Fitting a minibinder to a bacterial STAS domain

How can a small helical protein grip a surface where greasy side chains lie among hydroxyls, exposed backbone and charges? That was the problem posed by this site on a bacterial STAS domain-containing protein. Covering nonpolar surface generally helps binding, but polar groups that lose their water need new partners.

The target sequence was: MTSTSLEHEDLREDLRRIRLGGRLDMVGVGEIELRFTSLAASKPMRVLVDLTGVSFLASVGLRCIIHSARAQEQKGGRMALLVGDNTLVRSTLETVGVSDIIPVCSDEASAIDALSG

The starting design, a 64-residue minibinder, was: MSEVRRRFLDLLLDEDNPAVQEMVSSEFDAIQEKHGNNPDAFERGLERLIERVDKWIEEAERRQ

Structure prediction before any mutation:
């Protein structure tokens, strides 16, 4: 139904940006979840998940992101979420309390700062 | 509001109760589709969802 995209770039050896786009609903997450989990949580890294291009964040997408953040933390890495001007996604994350457990940032510099340890 | 948010995340992520997890997921998605652009209605919907789920759990426990 809706196209979902995933792109990534290693900005440094220990810093990865994963850019998600489109709908993170059952269909969309099903298309990218294996790749996302491998990139976000397979080894300890600083992971910036860019949600600025996400049009809808369903419960399955929330679970996917939170599980990967927990897995990264367990390995000694970190995750931060970049929402920018995406008010719908920011509102969802704040309303459900994800902002209390994963840093939610308005710009890339702030997200990278949140990932610096 | 922090108790409701904590309870929601606990229920959403509880793999030991897949029936509860599925109910919370589908109800949340419905609330988002209906009220995603209205933060106050979204929050009220989430509060009602948690109340319904907690009642359902309480009733299930009483029958045991």
């Amino acid at each position: 139904m809706t196209s979902t995209s995933l792109e990534h770039e290693d900005l440094r050896e220990d810093l990865r940006r994963i850019r998600l786009g489109g709908r993170l609903d059952m269909v969309g997450v099903g298309e990218i979840e294996l790749r996302f989990t491998s990139l976000a949580a397979s080894k300890p890294m600083r992971v910036l998940v860019d949600l600025t291009g996400v049009s809808f964040l369903a419960s399955v997408g929330l679970r996917c992101i939170i599980h990967s953040a927990r897995a990264q933390e367990q390995k000694g890495g970190r995750m931060a979420l970049l929402v920018g001007d995406n008010t719908l996604v920011r509102s969802t994350l704040e309303t459900v309390g994800v902002s209390d457990i994963i840093p939610v940032c308005s710009d890339e510099a702030s997200a990278i700062d949140a990932l610096s340890g | 509001m922090s108790e409701v948010r904590r309870r929601f995340l606990d229920l959403l992520l509880d793999e030991d109760n897949p029936a509860v997890q599925e109910m919370v997921s589908s109800e949340f998605d419905a609330i988002q589709e209906k009220h995603g652009n209205n933060p106050d209605a979204f929050e009220r919907g989430l509060e009602r969802l948690i109340e319904r789920v907690d009642k359902w759990i309480e009733e299930a426990e009483r029958r045991q």

All structures and binding outcomes here were computed predictions, with no affinity measurements behind them. Each candidate was made from the best design so far, called the parent, and compared with it. Mutations always refer to the binder.

We begin with K34E, a charge reversal in the second helix, where the lysine had no steady target contact. Computed binding stayed about level. The glutamate found no partner either, which probably explained the indifference, and the parent was kept.

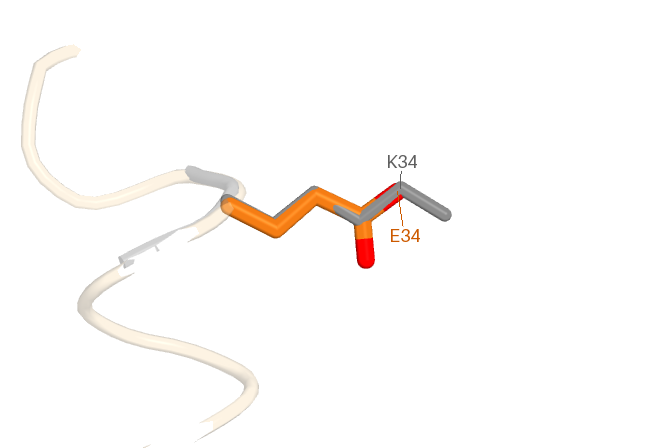
K34E, with no target residue near enough to draw; close-ups show old side chains in gray, new ones in orange and target residues in blue. The close-ups each come from a single predicted structure, whose polar contacts are dashed; the text goes by what most predictions agree on, which may be fewer bonds.

Q32K/E33Q changed two neighbors that both lay against the target's F56. The binder's Q32 also hydrogen-bonded to the target's T92 and L57 backbone. This candidate underperformed in silico. Lysine still reached T92, but the L57 bond and both F56 contacts disappeared, so uncovering that ring may have contributed.

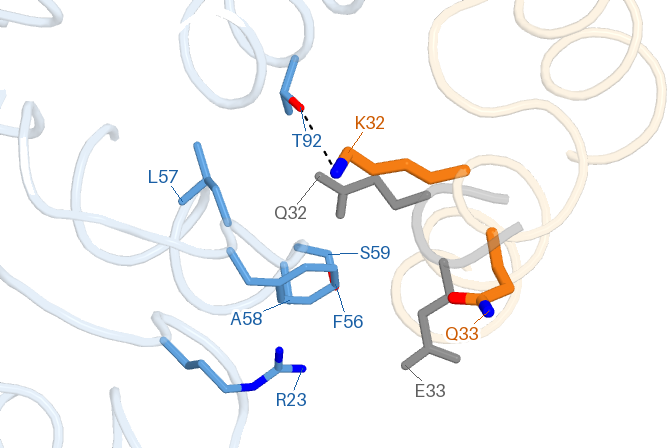
Q32K/E33Q beside target R23, F56, L57 and T92.

F8I/L9M/L13F reshaped the first helix, where F8 rested on the target's V96, L9 skimmed the surface nearby, and L13 met the target's R63 and I66. The set was predicted to be tolerated, without displacing the parent. Isoleucine only grazed V96, but methionine now covered it, and F13 added the target's H67. Gains and losses may have cancelled.

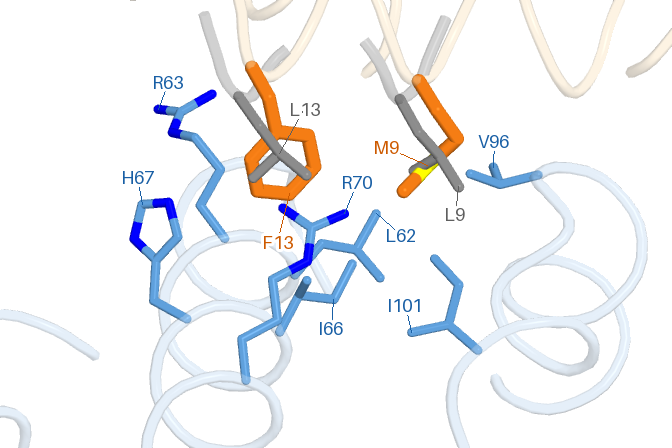
L9M and L13F near target R63, I66, H67 and V96.

L9A/L13F paired the same replacement of L13 with a shortening of the lightly engaged L9. It scored below the parent. F13 spread over the target's L62, R63, I66 and V96, while alanine hardly reached the surface. Since L13F had appeared in a tolerated set, suspicion fell on L9A, which might have loosened the binder's own packing.

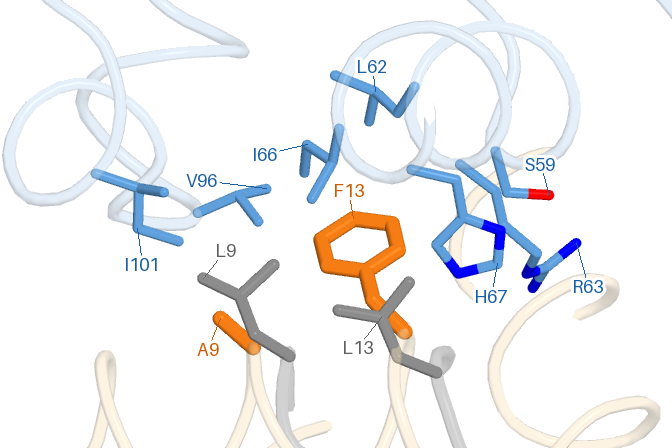
L9A/L13F facing target L62, R63, I66 and V96.

In L13F/F28L/D29M, the change at L13 joined two in the second helix. F28 had nestled against the target's S59, L62 and V96, and D29 had hydrogen-bonded to both the side chain and backbone of S59. Computed binding fell sharply, and no reliable bound arrangement emerged. Shrinking the ring while removing the carboxylate plausibly dismantled a central anchor.

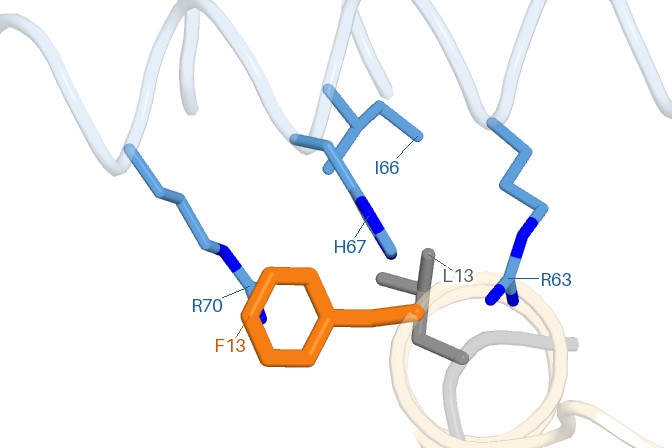
L13F with target R63, I66, H67 and R70.

Next came N37G/L46F/W56F. The binder's loop residue N37 had brushed the target's L88, its third-helix L46 had just reached the target's T95, and its W56 had no lasting contact. The combination was predicted to be advantageous and became the parent. F46 packed against the target's T95 and V96, suggesting that the larger ring filled a gap, while the other two new residues stayed off the target. Elsewhere, the binder's D14 gained a salt bridge to the target's R70. No single mutation could claim the credit.

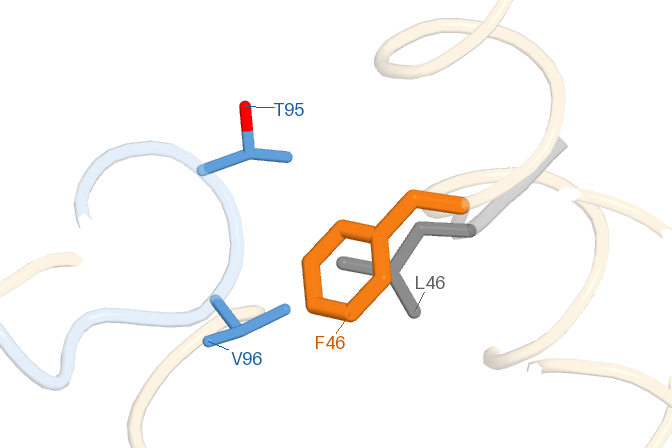
L46F next to target T95 and V96.

R5I/G36F/F46L altered R5, which lay across the target's T95, V96 and G97, along with G36, marginally near the target's L88, and the newly installed F46. Computed binding went down. Although F36 reached L88, I5 retained only V96, and L46 scarcely touched T95 and V96. Thinner coverage of that patch was a likely cause.

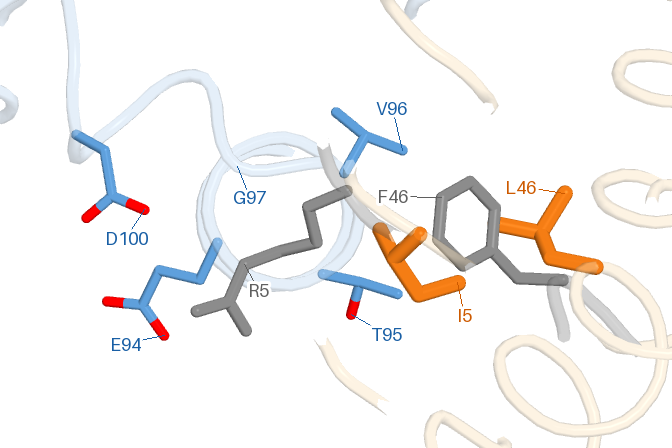
R5I and F46L around target T95, V96 and G97.

Q32I, on its own, replaced the glutamine that touched the target's F56 and bonded to its L57 and T92. It underperformed the parent in silico. Isoleucine kept the F56 contact but could form neither hydrogen bond, perhaps leaving branched bulk against polar groups.

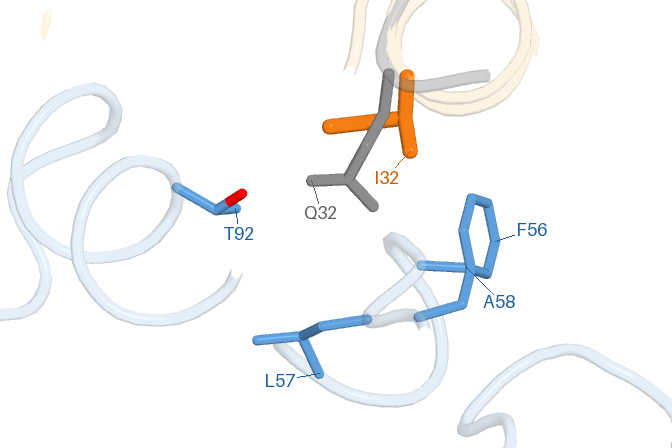
Q32I among target F56, L57, A58 and T92.

Q32R offered those same partners a long, charged donor in place of glutamine. The mutation was predicted to be damaging. Arginine held the target's F56 and T92 but missed the L57 backbone, so a bond to T92 apparently did not make up for accommodating it.

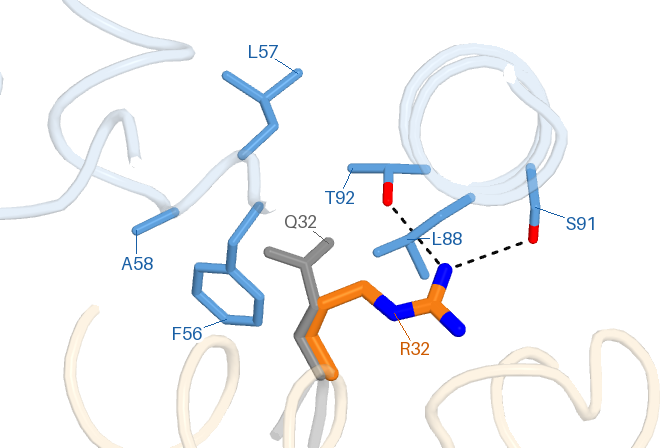
Q32R alongside target F56, L57 and T92.

R5Q/D10E returned to the first helix, where R5 covered the target's T95 through G97 and D10 had no steady partner. This candidate outperformed in silico and took over as parent. Q5 preserved the packing and added hydrogen bonds to the backbone of the target's E94 and T95. With E10 still uninvolved, the amide seemed the likelier contributor, as it suits exposed carbonyls near a helix end. The binder's D14 lost its salt bridge, which thus looked dispensable.

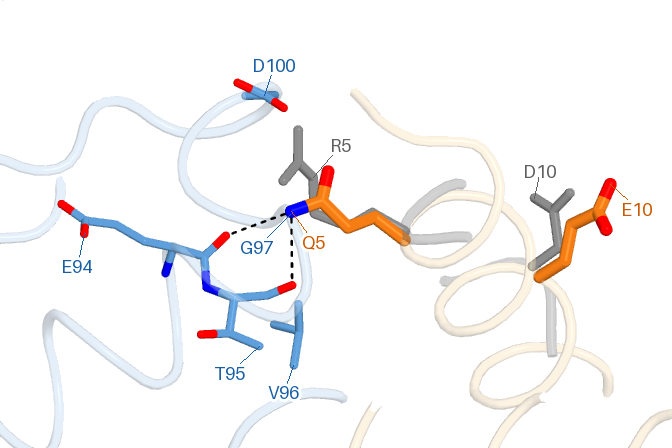
R5Q/D10E with target E94, T95, V96 and G97.

Q5H/D29I/F46Y touched all three helices: Q5 with its backbone bonds, D29 at the target's A58 and S59, and F46 on the target's T95 and V96. It scored far below the parent, with no trustworthy model of the complex. Isoleucine could not have supplied aspartate's hydrogen bonds, though either other mutation might also have hurt.

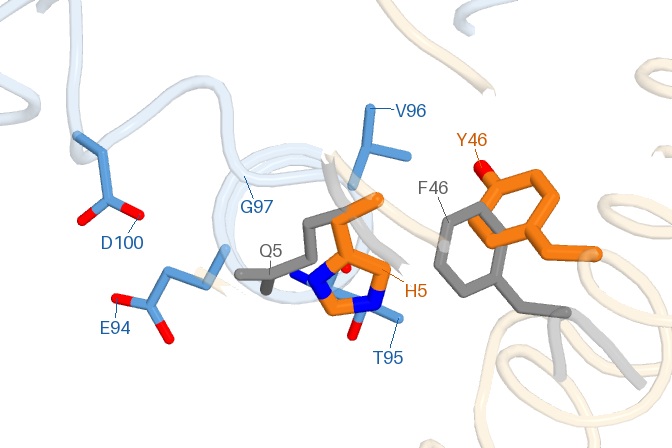
Q5H and F46Y by target E94, T95 and V96.

P39L replaced a proline early in the third helix that only glanced off the target's S91. It was predicted to be tolerated, and the parent stayed. Leucine merely skimmed the target's S91 and T95, consistent with a peripheral position.

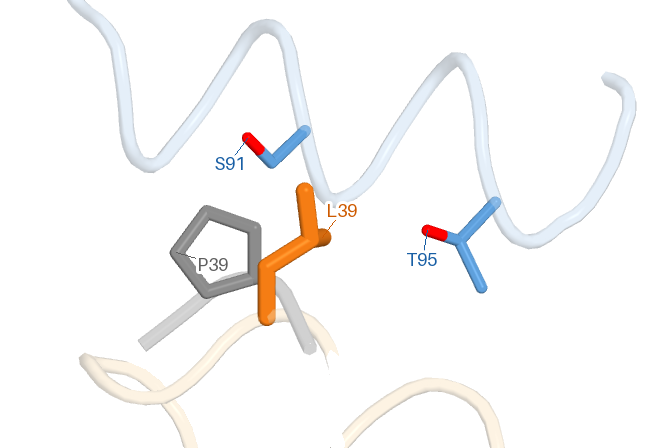
P39L near target S91 and T95.

F8K/E33Y/F46G replaced F8, then on the target's L62 and V96; E33, which met the target's F56 and formed a salt bridge with its R23; and F46, on the target's T95 and V96. Computed binding dropped steeply, and the binder could not be placed with confidence. Stripping both rings from around V96 probably mattered, and glycine may have weakened the helix.

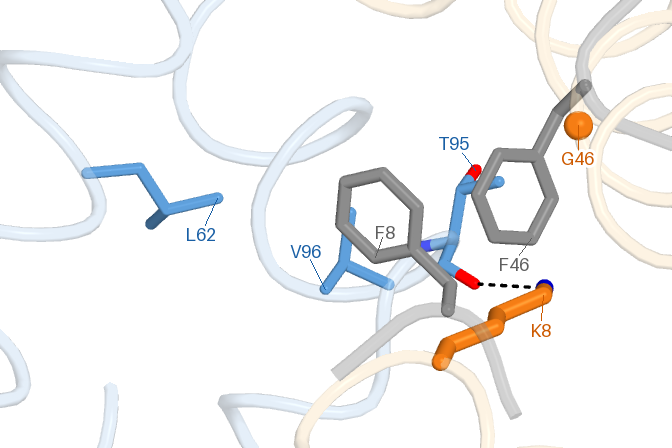
F8K and F46G opposite target L62, T95 and V96.

F8R/L13R put charges where F8 met the target's L62 and V96 and where L13 met its R63 and I66. The pair was predicted to be severely damaging. R8 did bond to the target's T95 backbone, but the binder's Q5 lost its own hold there, and R13 sat close to the target's R70. Repulsion and charge on a greasy surface were plausible costs.

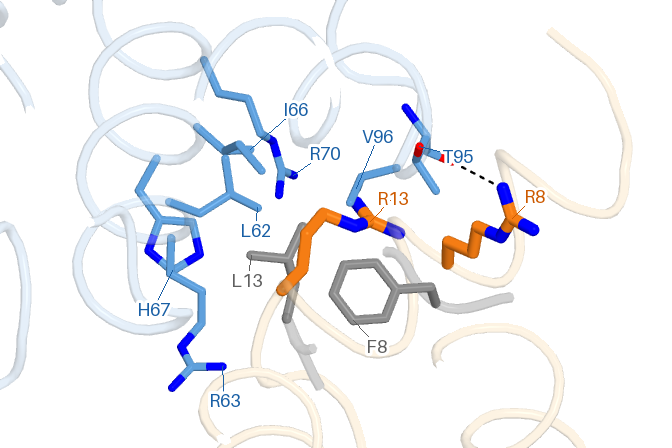
F8R/L13R against target L62, I66, R70, T95 and V96.

Q32A cut back the glutamine that lay on the target's F56 and bonded to its L57 and T92. Computed binding went up, and this became the parent. Alanine kept only the F56 contact. The lost bonds therefore could not alone explain the earlier results with lysine, isoleucine and arginine. Perhaps the spot was cramped, glutamine only partly repaid the cost of its bulk, and small, helix-favoring alanine fitted more easily.

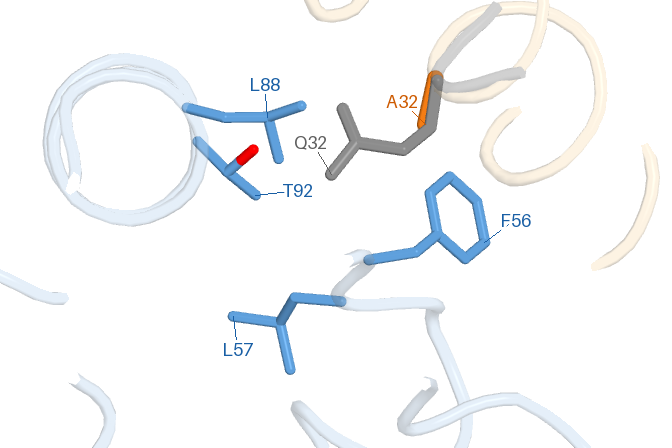
Q32A beside target F56, L57 and T92.

F8W enlarged the ring resting on the target's L62 and V96. It scored below the parent. Tryptophan reached the same residues, while the binder's F42 slipped off the target's T95, hinting that the extra volume disturbed nearby packing.

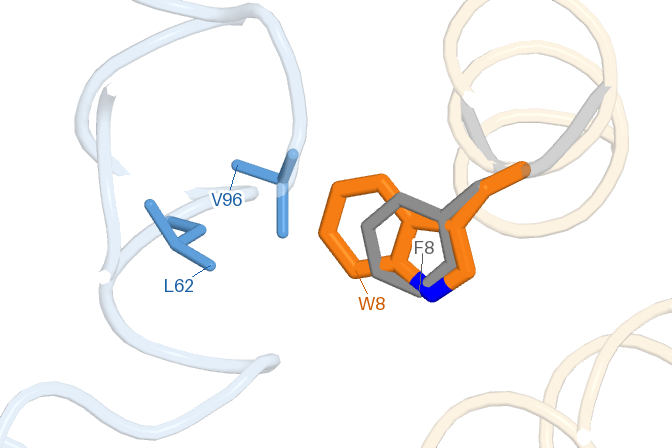
F8W over target L62 and V96.

F28L/F42H exchanged two phenylalanines, F28 on the target's S59, L62 and V96, and F42 on its T92 and T95. The candidate underperformed badly in silico. Histidine kept that packing and added a bond to the target's S91, but leucine retained only V96. Underfilling position 28 was the more evident explanation, although it was not tested alone.

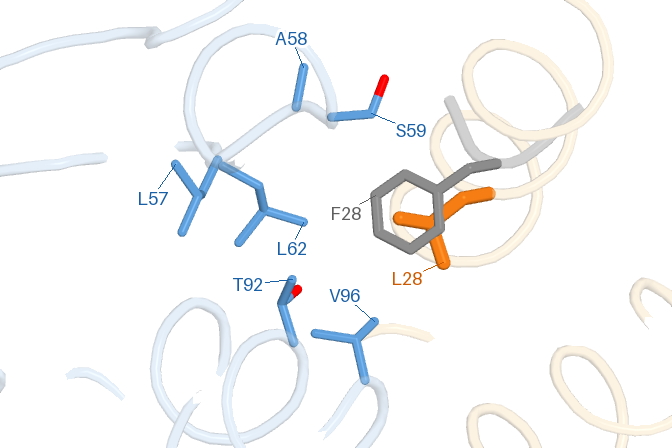
F28L with target S59, L62, T92 and V96.

A19V/E22R/E43M changed two second-helix residues without steady target contacts, plus E43, which grazed the target's T95. It scored above the parent and was carried forward. V19 and R22 stayed clear of the target, whereas M43 settled on T95 and the binder's F28 gained the target's T92. Methionine may have suited threonine's methyl group better than a carboxylate did, though the other mutations could have helped indirectly.

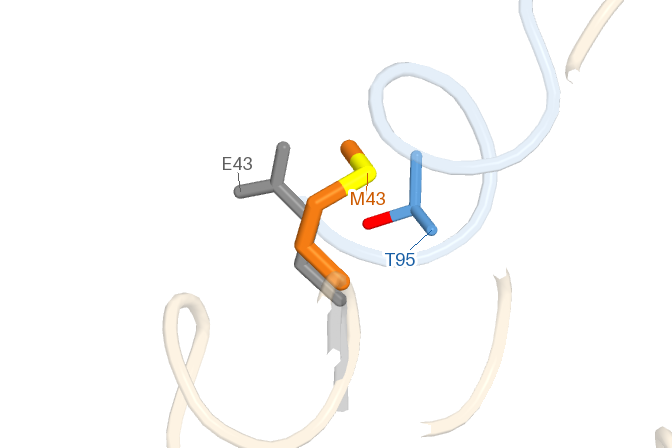
E43M next to target T95.

F28W/E33D enlarged F28, lodged among the target's S59, L62, T92 and V96, and shortened E33, which reached the target's R23 and F56. Computed binding went down heavily. Tryptophan extended to the target's L57 and A58, but the binder's F42 lost the target's T92, and aspartate kept F56 without the salt bridge. Crowding, the missing charge pair or both could have been responsible.

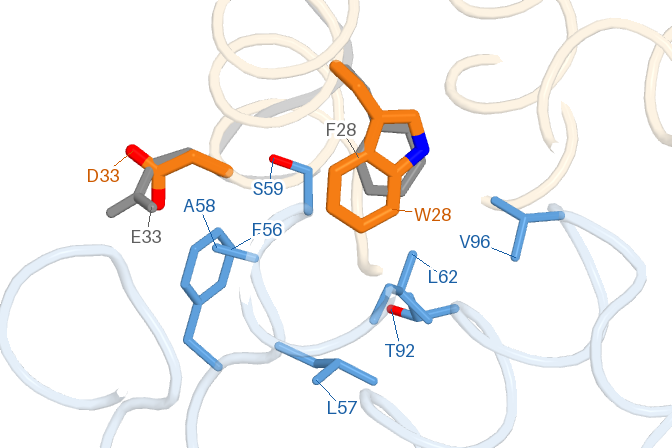
F28W/E33D among target F56, L57, S59, L62 and V96.

The best design overall combined N37G/L46F/W56F, R5Q/D10E, Q32A and A19V/E22R/E43M. It scored far above the starting design, with a confidently predicted interface.

Its sequence was: MSEVQRRFLELLLDEDNPVVQRMVSSEFDAIAEKHGGNPDAFMRGFERLIERVDKFIEEAERRQ

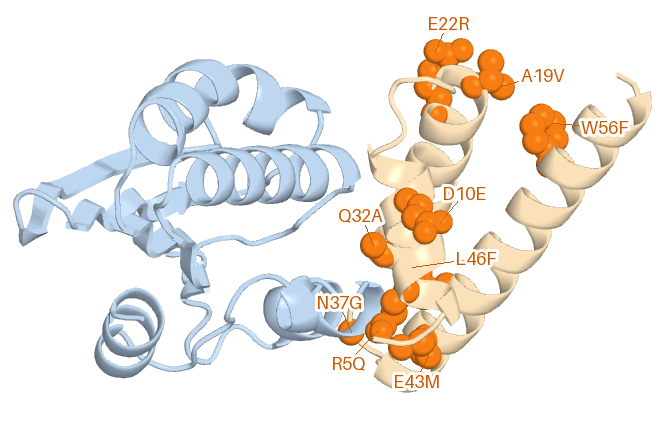
The final complex, with the target pale blue, the binder pale orange and side chains changed from the start as orange spheres.

What did this target want? The predictions favored a nonpolar cover over its L62, T92, T95 and V96, supplied by phenylalanines at binder positions 8, 28, 42 and 46 and methionine at 43. Binder leucines 12 and 13 lay on the target's R63, with 13 also reaching I66, and alanine at 32 sufficed against the target's F56. Around that center, the favored design placed glutamine at 5 for the target's E94 and T95 backbone, serine at 25 for R63, aspartate at 29 for S59 and glutamate at 33 for R23.

The predictions argued against tryptophan at binder position 8 and isoleucine or arginine at 32. Less directly, because the mutations came in groups, they discouraged positive charge at 8 or 13, resizing 28, shrinking 46, and giving up the acids at 29 and 33 or shortening the latter. Above all, they favored side chains sized to their space, even at the price of a hydrogen bond.